Client: The site on this target is awkward chemically. Two helices offer a greasy surface of leucine, alanine and phenylalanine, but acidic side chains interrupt it and polar loops border it. A binder has to bury oily groups while answering those charges. The target is an HPr family phosphocarrier protein from Enorma, and the binder is a nanobody, numbered sequentially along its chain.

Target sequence: MGTDGSCFATVTVRLPDGLHVALAYELAALIKTFDAKVSMRSWRREQAIRNGNDLLKLALRDGDSVDVSCSGSDAQALLDAVKGFLSGS

Starting nanobody, the first baseline: DVQLQESGGGLVQAGGSLRLSCAASGSILSFDLVGWWRQAPGKEREFVARIFKSGSIALADSVKGRFTISIDSAENTLALQMNRLKPEDTAVYYCFAFSGRLYWGQGTQVTVSS

Predicted complex (target, then binder):
Amino acid sequence: MGTDGSCFATVTVRLPDGLHVALAYELAALIKTFDAKVSMRSWRREQAIRNGNDLLKLALRDGDSVDVSCSGSDAQALLDAVKGFLSGS
Amino acid sequence: DVQLQESGGGLVQAGGSLRLSCAASGSILSFDLVGWWRQAPGKEREFVARIFKSGSIALADSVKGRFTISIDSAENTLALQMNRLKPEDTAVYYCFAFSGRLYWGQGTQVTVSS
């Protein structure tokens, strides 16, 4: 747990049907429970994630690499949760 | 197969208190985090409170100082103590848990009359 809290990871998406609408909204709900911010970049698309629509703009598919950056008091916990959600680990 | 079941909802006068409980089919401490969301009629679901496995707690600004979240490991339940209730707190309250995926309970109605 970092107090100034910046952390980063590259995650391989392991969602057989991709990050479709229902999963995007579930991930957005999860993110809201953390005192942290997250941004994600896949290829040339980059989004600060505030809601499910931001996630949908990334068009994440099974097998995609996504760079995840988190900041805030819960940054590492959020990064771990996002990694788990996207990679099924 | 994760199942969550809320209880303790009901009708209460403004200024009153209610205690919600959420029972899990497996160990509540096995989740990375557990918590509560609520949904008022015609509105989107709103985050209320959560507790991490580590014990770290967050509450929505609208409920800070009035609501308390806790885990009773002996009873294997998540609790939400709601004090100084307002009509604005009227909603269906949902238990949620996260371990790789989000799991949601069926919801329990809380109605706060003025």

Consultant: All structures here are modelled, and every shift in binding is a computed prediction, not a measurement.

Client: Start with L33V, in CDR1. Is the mutant's predicted binding stronger or weaker?

Consultant: Much weaker, by prediction. In the baseline, L33 packs against the target's F34. With V33 the model finds no placement it can trust, so the new contacts can't be read. Valine is shorter than leucine, and may fill the space beside F34 less well. L33 stays.

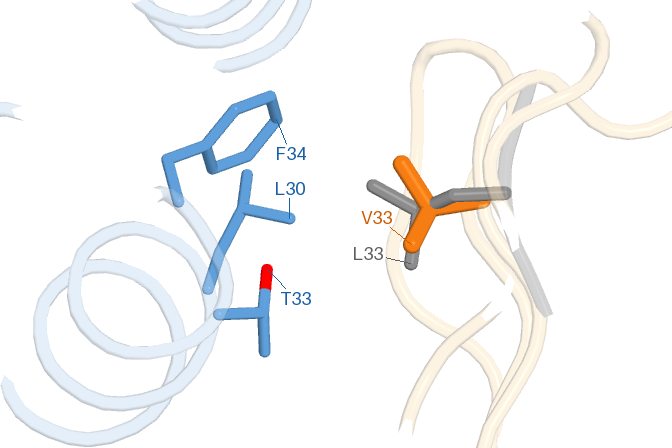
L33V in close-up, with the old side chain in gray, the new one in orange and the target's L30, T33 and F34 in blue. Only one of the repeated predictions is pictured each time, with dashes for its possible hydrogen bonds; the text counts only contacts that most of the models share.

Client: Next, S56K in CDR2. Does it improve or worsen predicted binding to the target?

Consultant: It improves it, according to the model. S56 has no steady contact with the target, whereas K56 forms a salt bridge with the target's D74. The likely reason is charge: a positive side chain now faces an acid that serine could not neutralize. K56 joins the baseline.

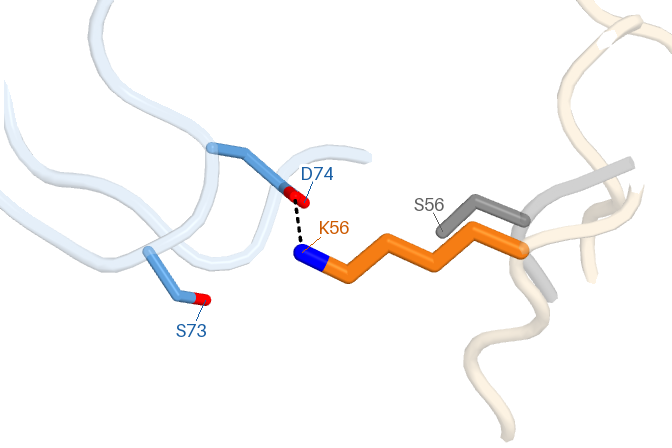
S56K in close-up, with the target's S73 and D74.

Client: What does F52Y, also in CDR2, do to predicted affinity?

Consultant: It lowers it greatly. F52 packs on the target's F34, D74 and A77; Y52 leaves the model without a dependable pose. Tyrosine is phenylalanine plus a hydroxyl, so the added polarity may be unwelcome in this largely greasy spot. F52 stays.

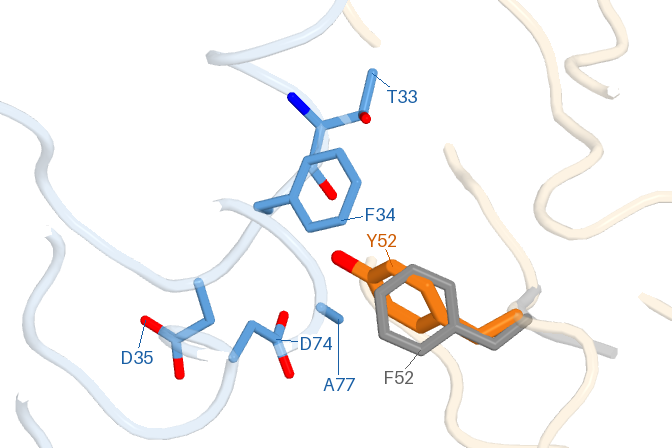
F52Y in close-up, laid onto the earlier design's pose, with the target's T33, F34, D35, D74 and A77.

Client: How does the triple mutant L33G, F52Y and G100S compare with the baseline in predicted affinity?

Consultant: It falls far short. L33 and F52 make the packing contacts already described, and G100, in CDR3, only grazes the target's G84, F85 and S89. None of the three replacements has a reliably modelled position. Glycine removes the whole side chain at 33, which could cost packing, but the result can't be divided among the substitutions. None is kept.

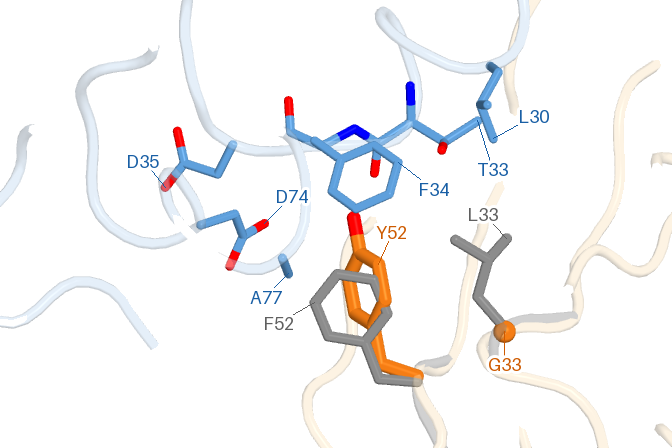
L33G and F52Y in close-up, laid onto the earlier design's pose, with the target's L30, T33, F34, D35, D74 and A77.

Client: Is the R50K mutant, in CDR2, expected to keep, gain or lose binding?

Consultant: Likely to lose a great deal. R50 hydrogen-bonds to the backbone of the target's T33, packs on that residue and forms a salt bridge with D74. K50 has no trustworthy pose. Lysine keeps the positive charge, so charge alone seems not to be enough; arginine's larger hydrogen-bonding group may be what matters. R50 stays.

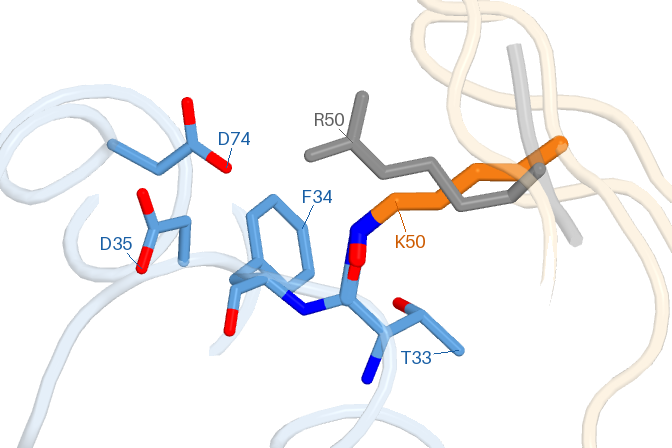
R50K in close-up, with the target's T33, F34, D35 and D74.

Client: What is the expected binding outcome of F96G, in CDR3?

Consultant: Probably much diminished binding. F96 packs on the target's T33, and G96 has no steady contact. Losses spread to neighbors: the binder's W37 no longer packs on the target's A29 and K32, nor L102 on E26. Removing a large aromatic side chain probably leaves a gap that the rest of the interface feels. F96 stays.

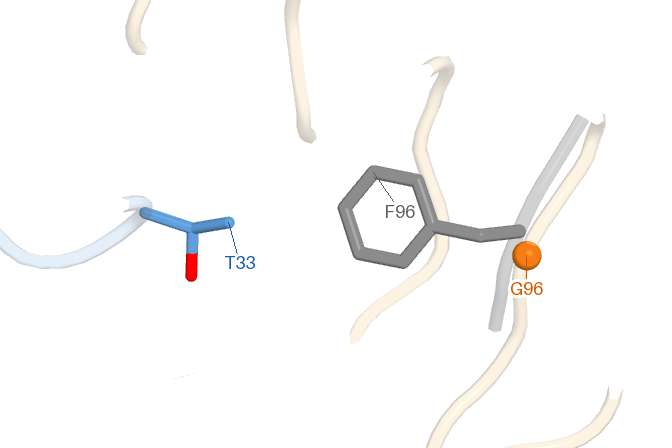
F96G in close-up, with the target's T33.

Client: Now K56R, A58N and F96T together. Is this mutant's predicted binding stronger or weaker?

Consultant: Much weaker, in the model's view. The baseline has K56 bridged to the target's D74 and F96 packed on T33, while A58, in CDR2, has no steady contact. All three replacements lack a confident placement. Losing the aromatic ring at 96 may contribute, as glycine there also does badly, but K56R and A58N can't be judged separately. The baseline is unchanged.

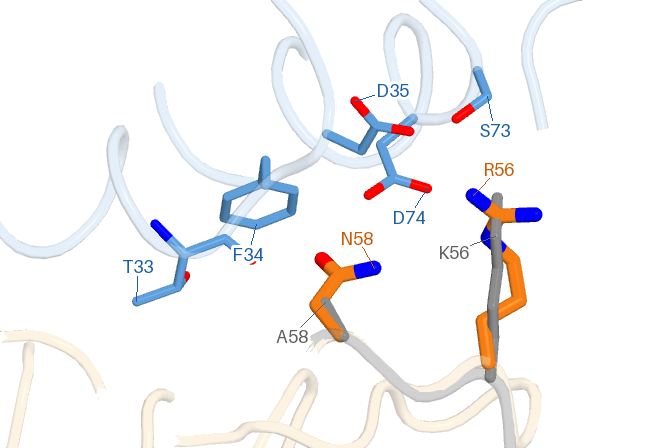
K56R and A58N in close-up, laid onto the earlier design's pose, with the target's T33, F34, D35, S73 and D74.

Client: Does F98A, in CDR3, improve or worsen predicted binding?

Consultant: It worsens it, plainly though not drastically. F98 packs on the target's L30 and A81; A98 makes only a marginal contact with L30. Alanine is probably too small to cover that greasy patch. F98 stays.

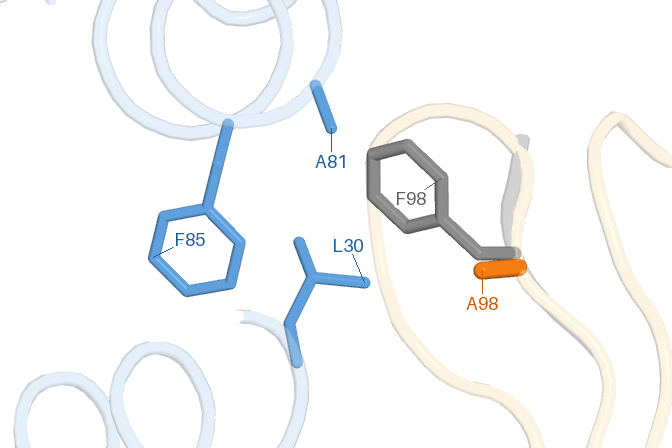
F98A in close-up, with the target's L30, A81 and F85.

Client: What does R50H do to predicted affinity?

Consultant: It lowers it severely. The baseline's R50 still bonds to T33's backbone, packs on T33 and pairs with D74 on the target. H50 yields no dependable pose. Histidine is shorter and usually carries little positive charge near neutral pH, so it is likely a poor stand-in. R50 stays.

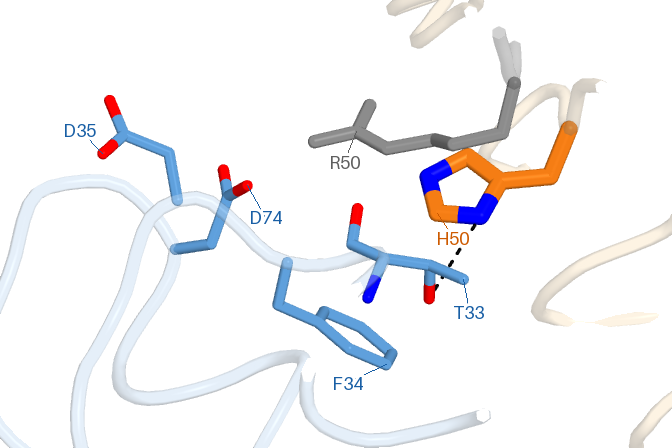
R50H in close-up, with the target's T33, F34, D35 and D74.

Client: How does the F52L, F98L and L102F mutant compare with the baseline in predicted affinity?

Consultant: It outperforms the baseline. The binder shifts on the target. L52 keeps packing on F34 but gives up D74 and A77. L98 packs on D80 and A81 instead of L30 and A81. F102, in CDR3, covers L30, A81, G84 and F85, where L102 had touched E26 and L30.

Elsewhere, W37 trades A29, K32 and T33 for E26, and R45 also packs on E26. One apparent drawback is the binder's D32 lying near the target's D80, since like charges repel. The larger aromatic at 102 may help cover the greasy patch, but this mutant alone can't assign credit. All three substitutions enter the baseline.

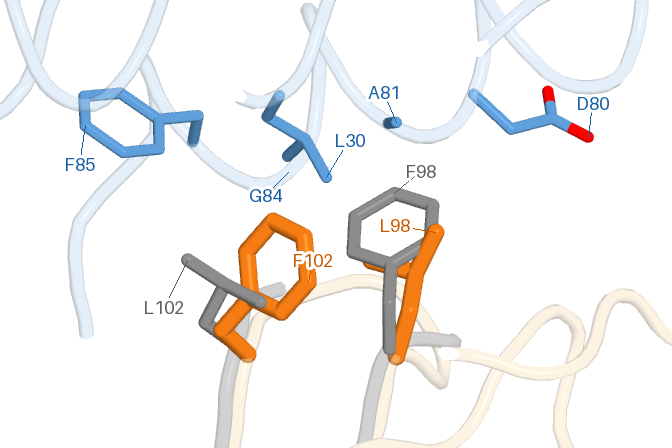
L102F and F98L in close-up, with the old binder laid onto the new pose and the target's L30, D80, A81, G84 and F85.

Client: Is the A58R mutant expected to keep, gain or lose binding?

Consultant: Likely to lose much of it. In this baseline A58 packs on the target's T33. R58 adds a hydrogen bond to K32's backbone and packs on T33, F34 and D35. The pose also shifts: W37 regains A29 and T33, and R50 pairs with D74, while W37 and R45 leave E26 and D32 moves away from D80. The contacts don't explain so large a drop; the bulk of arginine may force an unfavorable shift. A58 stays.

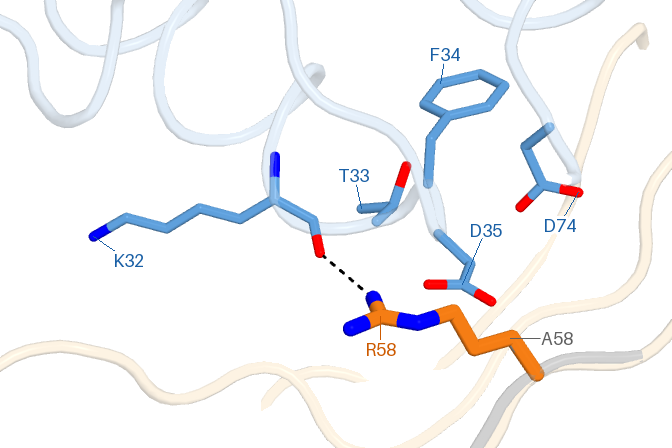
A58R in close-up, with the old binder laid onto the new pose and the target's K32, T33, F34, D35 and D74.

Client: What is the expected binding outcome of F102L?

Consultant: Probably diminished binding. F102 packs on the target's L30, A81, G84 and F85, but L102 retains only G84 and F85. A new contact between the binder's E44 and the target's A22 doesn't make up for it. Leucine is smaller and has no ring, so it probably covers less of the patch. Tested alone, this substitution supports phenylalanine at 102 in the current pose. F102 stays.

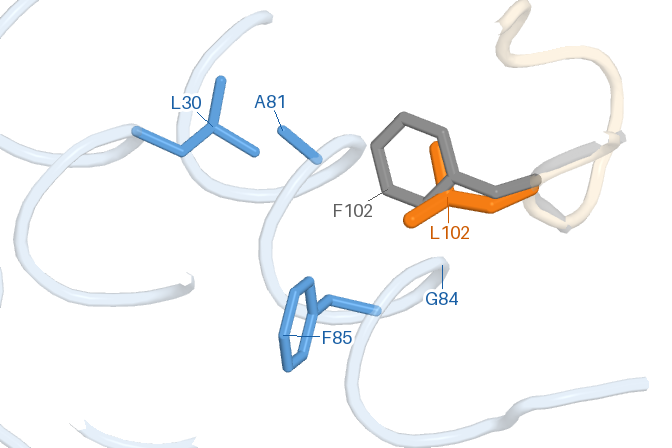
F102L in close-up, with the target's L30, A81, G84 and F85.

Client: With the baseline changed, is the L33V mutant's predicted binding stronger or weaker?

Consultant: Weaker, the model suggests, though by less than in the first baseline. L33 now only skims the target's F34 and A81, and V33 has no steady contact. K56 gains packing on D74, without rescuing the mutant. Valine's shorter reach is again the likely reason. L33 stays.

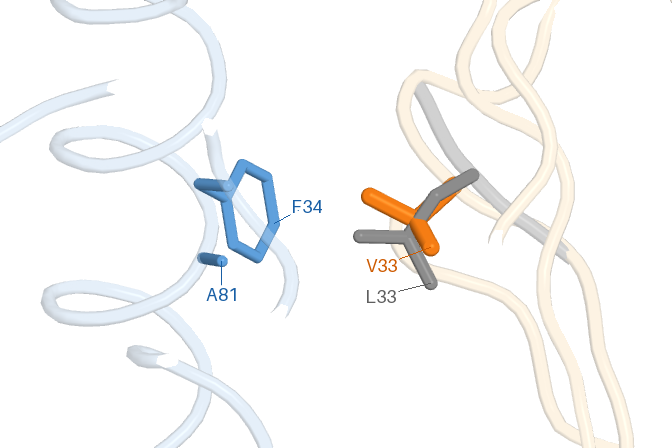
L33V in close-up, with the target's F34 and A81.

Client: Does L98Y improve or worsen predicted binding?

Consultant: It worsens it. L98 packs on the target's D80 and A81; Y98 packs on L30 instead, and the binder shifts. W37 returns to A29, K32 and T33, while the contacts of W37 and R45 with E26 disappear, as does the closeness of D32 to D80. Tyrosine is bulkier and more polar than leucine, and may not suit the baseline's arrangement. L98 stays.

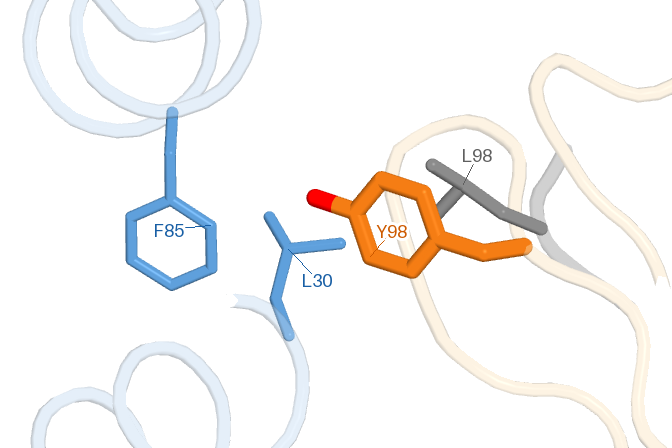
L98Y in close-up, with the old binder laid onto the new pose and the target's L30 and F85.

Client: What does K56F do to predicted affinity?

Consultant: It lowers it sharply. K56 holds its salt bridge with the target's D74, and F56 has no reliable pose. Phenylalanine has no charge to offer the acid, which probably explains at least part of the loss. K56 stays.

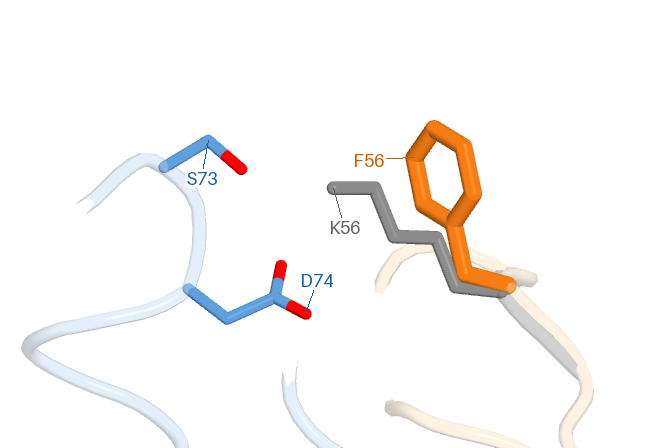
K56F in close-up, laid onto the earlier design's pose, with the target's S73 and D74.

Client: How does the R50M mutant compare with the baseline in predicted affinity?

Consultant: It falls far short. In this baseline R50 hydrogen-bonds to the target's T33, both at its backbone and beyond it. M50 can't be placed with confidence. Methionine's side chain is long but uncharged and a poor hydrogen-bonding partner, so it probably can't replace those bonds. R50 stays.

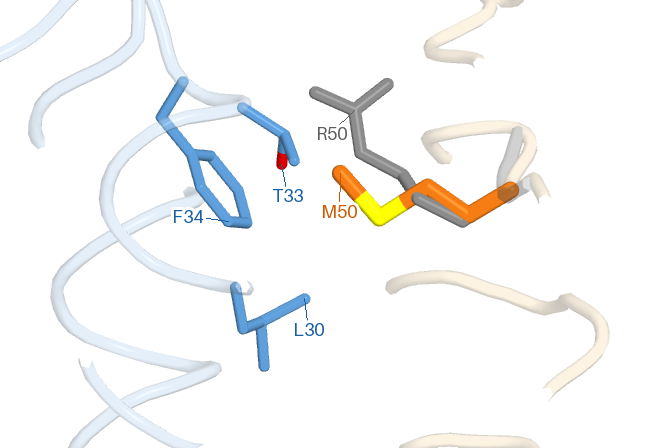
R50M in close-up, laid onto the earlier design's pose, with the target's L30, T33 and F34.

Client: And R50I: is it expected to keep, gain or lose binding?

Consultant: Likely to lose a great deal. The same T33 hydrogen bonds are at stake, and I50 has no trustworthy pose. Isoleucine is greasy and cannot hydrogen-bond through its side chain, which probably leaves T33 unsatisfied. R50 stays.

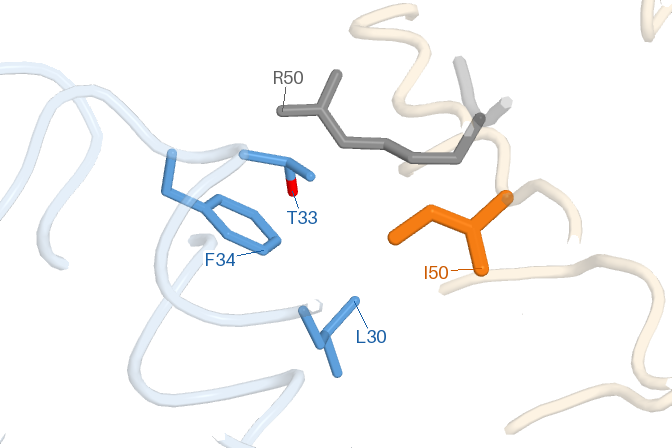
R50I in close-up, with the target's L30, T33 and F34.

Client: Which design is the overall best, then?

Consultant: The baseline carrying S56K, F52L, F98L and L102F. It is predicted to bind far better than the starting nanobody, and its modelled interface is confident.

Final sequence: DVQLQESGGGLVQAGGSLRLSCAASGSILSFDLVGWWRQAPGKEREFVARILKSGKIALADSVKGRFTISIDSAENTLALQMNRLKPEDTAVYYCFALSGRFYWGQGTQVTVSS

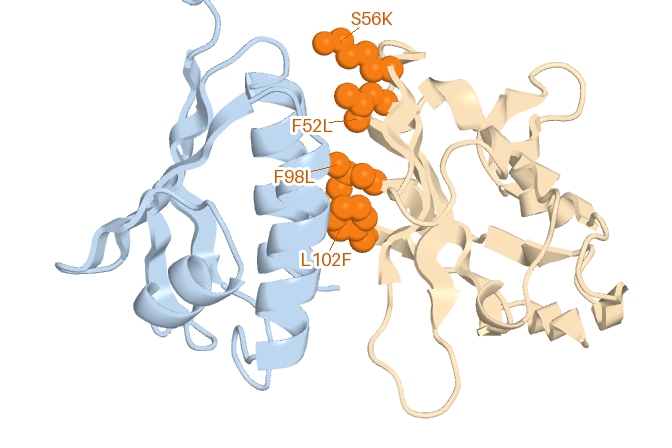
The whole final complex, with the target in pale blue, the binder in pale orange and the side chains that differ from the start as orange spheres.

Client: What does this target want from a binder?

Consultant: The predictions favor arginine at 50 most clearly: lysine, histidine, methionine and isoleucine all do far worse, so keep its hydrogen bonds to T33. At 56 they favor lysine facing D74; serine and phenylalanine do worse, and arginine was tried only in company.

For the greasy helical patch, they favor a large aromatic at 102, with leucine at 98 in the final pose. Alanine at 98 fell short in the earlier pose, and tyrosine in the later one. At 52, leucine against F34 is acceptable within the winning combination, but its own effect is unknown; avoid tyrosine, at least in the original pose. Keep leucine at 33 rather than valine.

Keep 58 small, since arginine there is predicted to be costly, and asparagine was never isolated. Phenylalanine at 96 mattered in the earlier pose, though it was not retested after the shift. In short, the predictions favor greasy side chains over the helices, positive charge by D74 and arginine's hydrogen bonds at T33.